# A minibinder against bacterial guanylate kinase

The starting design is a 63-residue, three-helix minibinder that meets bacterial guanylate kinase mainly through its first two helices and the central loop joining them.

Target sequence: MASSQATARLALLTGPSGVGKGTLVARLQERHPNLWLSVSATTRAPRAGEQNGVHYFFKTRQDFDALVSSGGLLEWAEFAGHCYGTPRLPVEERLGAGTPVLLEIELEGARQVRKSFPEALQIFLAPPSFEELERRIRGRATESADAIQRRLERARAELDAQSEFDAVVVNDDLDTALSELEGLMGLSG

Starting binder: QKTLEEYGREMIQEAKELKAQGGFAFSNLEQLLKEWQEMAEKLAEAGEDELAKELKKLIDEII

A model of the two together, with the target as the first chain:
């Protein structure tokens, strides 16, 4: 019986592009090898070198549709001619075994999970200010002014949605943000 | 069995579709970005400079 049973929880991490979400997740995984980052299901064919259960759970369209119909997905969408989603069973199996689970997810996916798994801890990762995020976005000198404006408009809309989340962590100092995430997720520091 | 170039063109099309949709409703974006970034590197190493540059530009416009 795993000793972490009482603290195992599904946590969602959402935040605007450019906020540093990937770096924080990589650091969480380094410090907490027991943390399982959720693996998506997909209907696209595996590519060379991809392994089922590692990169994706590869499903036929028929099996994916059955998961949709049965409530077997926490969230899903169609993208680029294929379906993608978060399968419920692998998440519940890990949580039942005392393994903490992290799901990196975009805003609309988080809204689906709020319905399908309301006990999940939904964390929003925010920049220190909109101006700091803007500076990061504009610092890529190769983009058109129109592309930059669209990214800034999306970032504002995502930041406006942070009140939908259970907690907000500001990613200013990396070590501080990491400690806050660990505390929220019940991970040993 | 697809070639590197064929996968690269497929990923460019995926990135274009994401931009056209304006957003994502599921957890897959960070994994897609990782896949696209790795493909851009492989394309550049293989001398597919125009495809690598196009994919890198699309990634930058998304993140």
């Amino acid at each position: 019986m795993a000793s972490s049973q009482a603290t195992a929880r599904l946590a969602l991490l959402t935040g605007p592009s450019g906020v540093g979400k990937g770096t924080l997740v990589a650091r969480l995984q380094e410090r907490h090898p027991n943390l399982w980052l959720s693996v998506s299901a997909t209907t696209r064919a595996p590519r060379a070198g991809e392994q089922n259960g590692v990169h994706y759970f590869f499903k036929t369209r028929q099996d994916f549709d059955a998961l949709v119909s049965s409530g077997g997905l926490l969230e899903w969408a169609e993208f680029a001619g294929h379906c993608y989603g978060t399968p419920r069973l692998p998440v519940e199996e890990r949580l039942g075994a005392g393994t903490p689970v992290l799901l990196e997810i975009e805003l609309e996916g988080a809204r689906q999970v709020r319905k399908s798994f309301p006990e999940a801890l939904q964390i929003f990762l925010a920049p220190p200010s909109f101006e700091e995020l803007e500076r990061r976005i504009r610092g890529r000198a190769t983009e058109s002014a129109d592309a930059i404006q669209r990214r800034l408009e999306r970032a504002r809309a995502e930041l406006d949605a942070q009140s939908e989340f259970d907690a907000v962590v500001v990613n200013d100092d990396l070590d501080t943000a990491l400690s806050e995430l660990e505390g929220l997720m019940g991970l040993s520091g | 069995q697809k070639t590197l170039e064929e996968y690269g063109r497929e990923m460019i099309q995926e990135a274009k579709e994401l931009k056209a949709q304006g957003g994502f409703a599921f957890s897959n974006l960070e994994q897609l970005l990782k896949e696209w970034q790795e493909m851009a590197e492989k394309l550049a190493e293989a001398g597919e400079d125009e495809l690598a540059k196009e994919l890198k530009k699309l990634i930058d416009e998304i993140i």

Helix 1 lies along target R47, F79 and A80, the loop reaches target Y84 and E75, helix 2 faces target K21 and Y56, and helix 3 touches target S17. All structures and binding changes here are computed, and none has been measured. Each mutant is compared with its parent, the best design so far.

## Helix 1 and the central loop

What does Y7->D/A25->Q do in helix 1 and the loop?

Prediction: Predicted binding is reduced. D7 largely gives up the tyrosine's packing against target R47. Q25 rests on target E108, but the backbone hydrogen bond to target G109 disappears. Either replacement could be responsible.

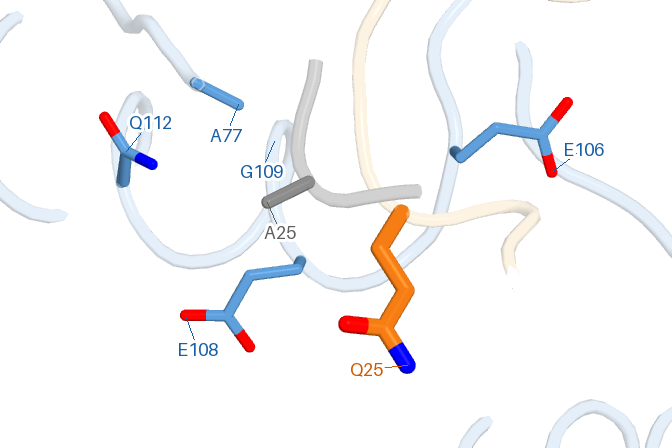
A25->Q near target E108 and G109, with the old side chain gray, the new orange and target residues blue. Only one of the repeated predictions is pictured each time, with dashes for its possible hydrogen bonds; the description keeps to bonds found in a majority of the models.

How does E10->I/F26->Y fare in the same regions?

Prediction: The predicted effect is negative. Position 10 only grazes target R47 either way. F26 nestles against target A77, F79 and Y84, whereas tyrosine keeps only F79; its hydroxyl may suit this nonpolar patch poorly.

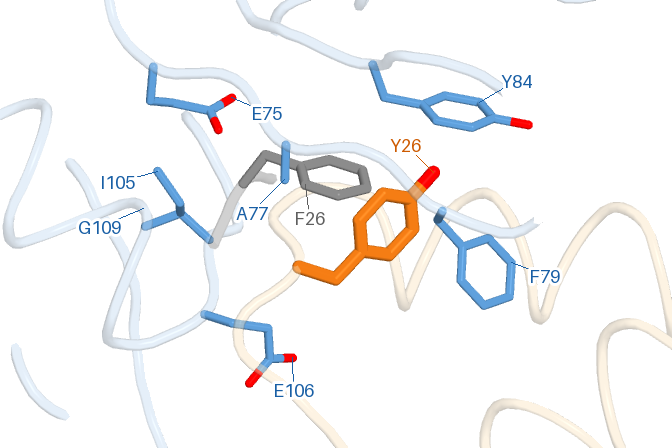
F26->Y beside target A77, F79 and Y84.

What about Y7->Q/G22->A/F26->Y?

Prediction: There is a large predicted loss. Q7 scarcely reaches target R47, and Y26 leaves the aromatic patch for target E106. A22 finds no lasting partner, and replacing glycine may restrict the loop.

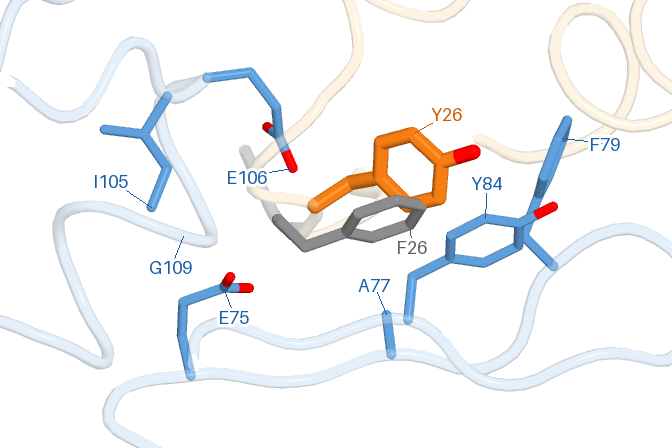
F26->Y with target F79, Y84 and E106.

What follows from E14->W/E17->M/N28->Q?

Prediction: Predicted binding is greatly reduced. In the parent, helix 1 residue E14 forms a salt bridge with target R47, E17 touches target A80, and loop residue N28 hydrogen-bonds to target Y56. The mutant cannot be placed reliably, so its contacts offer no explanation.

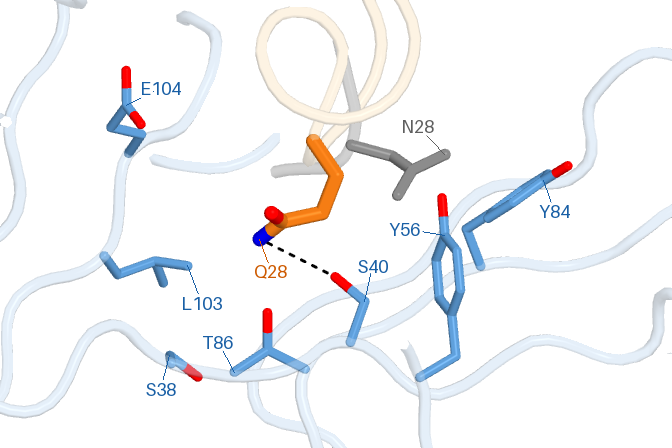
N28->Q near target S40, Y56 and Y84.

## The loop and the surrounding helices

How does E10->R/D60->E, in helices 1 and 3, compare?

Prediction: It brings a predicted loss. Faint contacts with target R47, E143 and R151 fade, while binder N28 gains a hydrogen bond to target S40. These changes do not clearly explain the result.

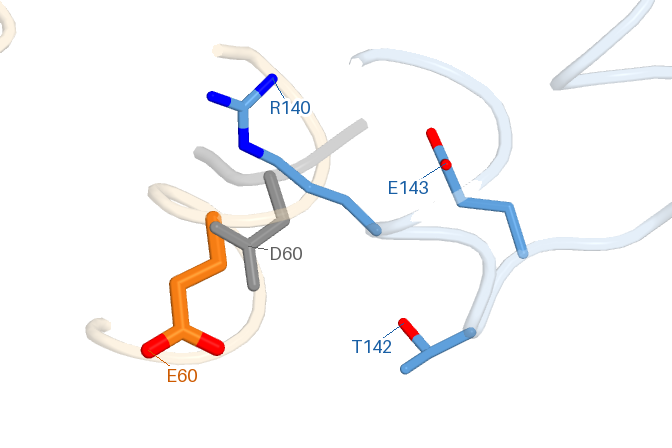
D60->E near target R140, T142 and E143.

What does N28->H/K34->R/D60->N do across the loop and helices 2 and 3?

Prediction: Predicted binding is improved, and this becomes the parent. H28 exchanges a hydrogen bond with target Y56 for bonds to target S40 and E75, its ring lying against target Y84 and G85. Histidine can donate and accept hydrogen bonds, which may suit this partly polar pocket. Previously unengaged, position 34 now forms a salt bridge with target E104, and the N60 backbone bonds to target R140. No replacement can be credited alone.

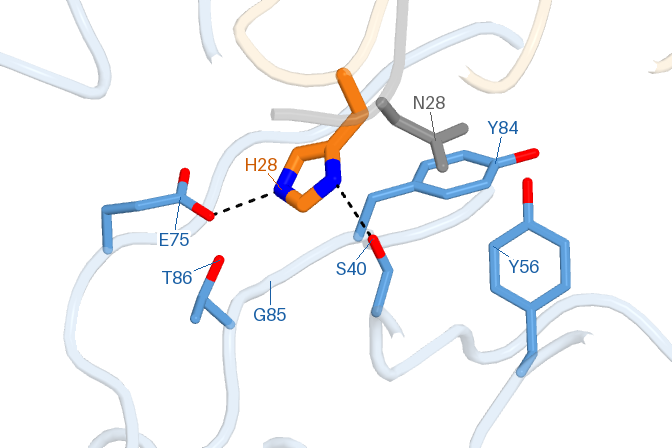
N28->H among target S40, Y56, E75 and Y84.

What happens with Y7->L/F26->Y/R34->I?

Prediction: The predicted effect is strongly negative. L7 hardly touches target R47, and Y26 loses the aromatic patch. Uncharged I34 cannot keep the salt bridge to target E104, and binder E30 also loses its bridge to target K21.

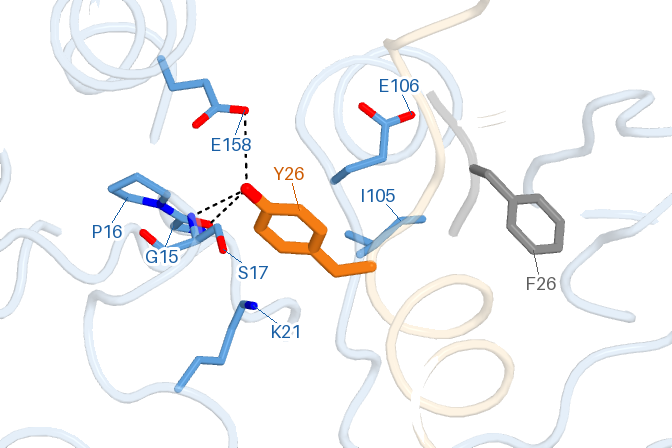
F26->Y near target K21 and E106, with the old binder overlaid on the new pose.

## Around helix 3

How does A20->V/E61->F/I62->T fare in helices 1 and 3?

Prediction: Predicted binding is reduced. Position 20 stays unengaged. F61 leans on target R150, giving up hydrogen bonds to target T142 and R151, and T62 loses the backbone bond to target S17. New packing, including binder W36 on target F79, apparently does not compensate.

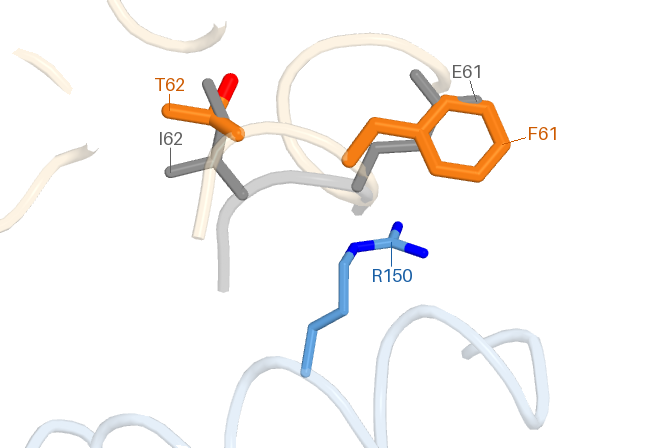
E61->F/I62->T near target R150, with the old binder overlaid on the new pose.

What about M11->L/R34->E/I62->M, one replacement per helix?

Prediction: A large predicted loss follows. L11 preserves packing against target R47, but M62 loses the backbone bond to target S17. Reversing the charge at position 34 removes the salt bridge and may repel target E104.

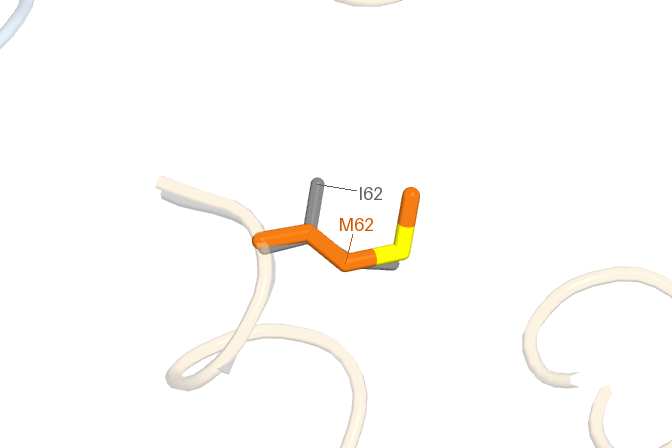
I62->M, with the old binder overlaid on the new pose and no target residue close enough to draw.

What does K57->E/I62->F do within helix 3?

Prediction: The predicted effect is negative. Position 57 loses a glancing contact with target T142, F62 keeps the backbone bond to target S17, and binder F24 gains packing on target R151. The contacts leave the loss unexplained.

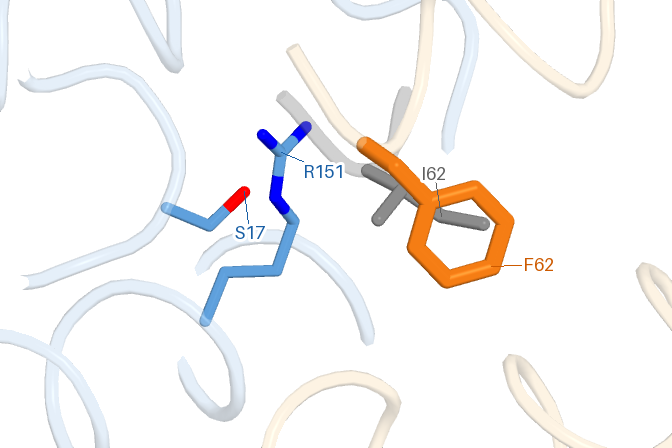
I62->F beside target S17 and R151.

## The loop, helix 2 and the chain ends

How does F24->E/Q31->K, in the loop and helix 2, compare?

Prediction: It gives a predicted gain and becomes the parent. Like the phenylalanine, E24 lies against target R154, whose positive charge may suit it despite nearby target E158. K31 keeps the packing on target Y56, and its longer side chain adds a hydrogen bond to the backbone of target H55.

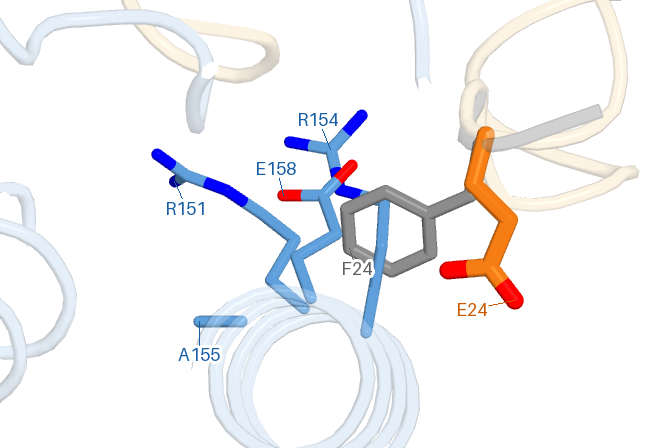
F24->E beside target R154 and E158.

What follows from K2->R/L29->A/E45->A, near the N-terminus and in helix 2?

Prediction: The predicted effect is positive, and the mutant is carried forward. Positions 2 and 45 have no stable target contact before or after. A29 largely withdraws from target E106, while binder E10 gains a salt bridge with target R47. Removing a bulky hydrophobic group beside a charge may help, though this replacement is not tested alone.

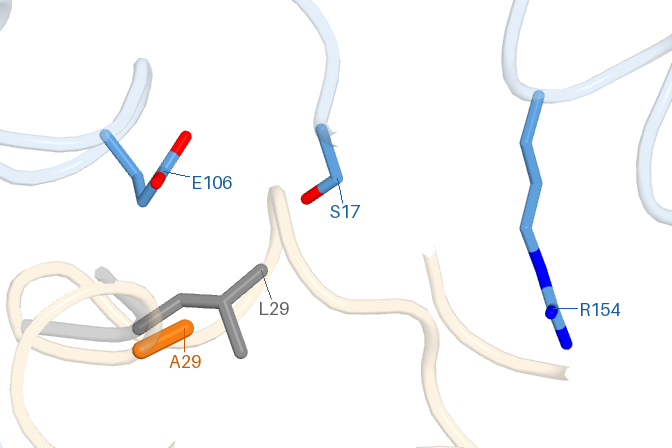
L29->A near target S17, E106 and R154.

What does restoring starting residues through E24->F/K31->Q/N60->D do?

Prediction: Predicted binding is reduced. F24 only brushes target R154, Q31 loses the bond to target H55, and binder E30 loses its salt bridge with target K21. New backbone bonds, from D60 to target R140 and from I62 and I63 to target S17, apparently fall short.

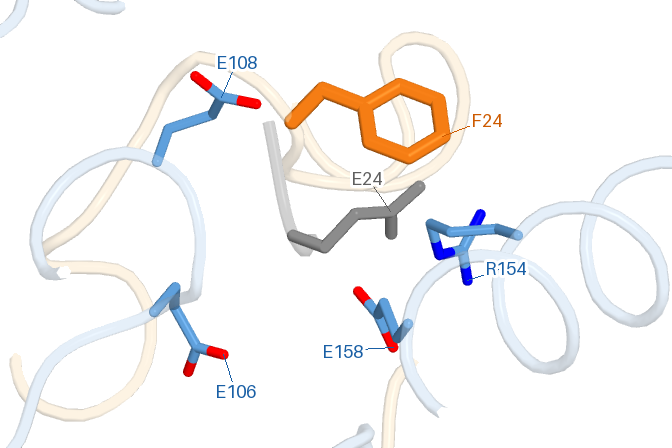
E24->F with target E106, R154 and E158.

How does K19->D/I63->Q fare in helix 1 and at the C-terminus?

Prediction: The result is a predicted loss. D19 forfeits the lysine's salt bridge with target E143. Q63 makes backbone bonds to target S17 and R151, but lacks the isoleucine's packing on target S17 and R140.

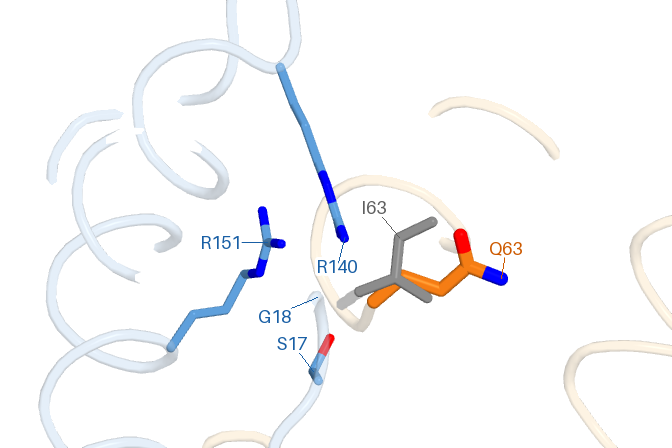
I63->Q among target S17, R140 and R151.

What about E24->F/K31->Q, leaving N60 in place?

Prediction: The predicted effect is negative. F24 shifts to target S17 and E106, and Q31 loses the bond to target H55. Binder H28 and I63 lose packing on target S40 and S17, respectively. This reversal supports E24 and K31 as a pair without separating them.

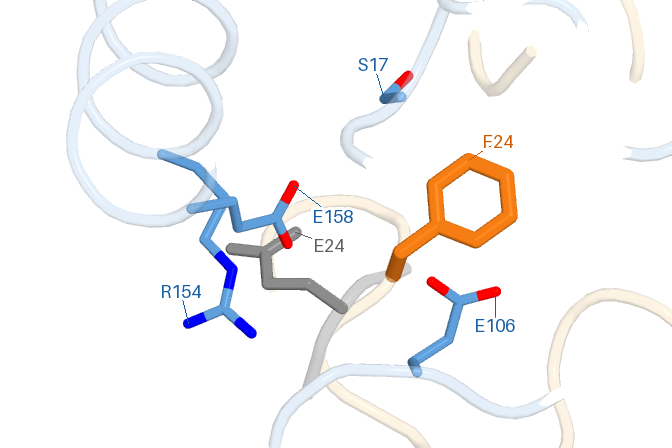
E24->F near target S17, E106 and R154.

## The whole interface

The best design carries K2->R/F24->E/N28->H/L29->A/Q31->K/K34->R/E45->A/D60->N. Its predicted binding is greatly improved over the start, and its interface is confidently modelled.

Final binder: QRTLEEYGREMIQEAKELKAQGGEAFSHAEKLLREWQEMAEKLAAAGEDELAKELKKLINEII

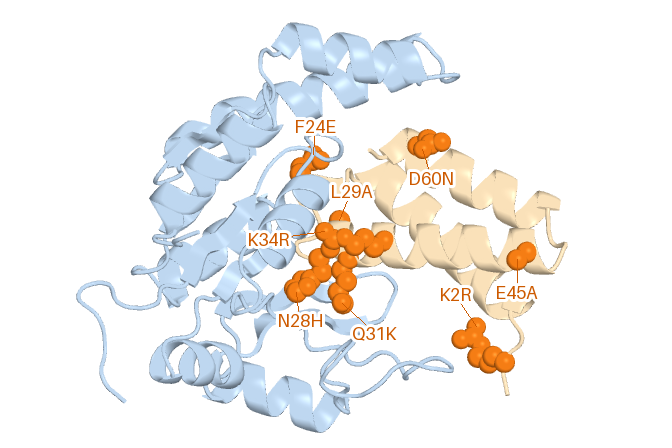
The final complex, with the target pale blue, the binder pale orange and changed side chains as orange spheres.

The predictions favor a loop with phenylalanine at 26 against target A77, F79 and Y84, followed by hydrogen-bonding S27 and H28 at target E75. They favor acidic E24 by target R154 together with K31 reaching target H55, and positive R34 opposite target E104; a small residue at 29 may also help. Around this core, binder Y7 and I63 supply packing, while K19, E30 and E35 pair with opposite charges on the target.

Since replacements come in groups, the cautions are inferences. The predictions favor avoiding tyrosine at binder position 26, hydrophobic or acidic residues at 34, nonaromatic residues at 7, and replacement of the terminal isoleucines I62 and I63.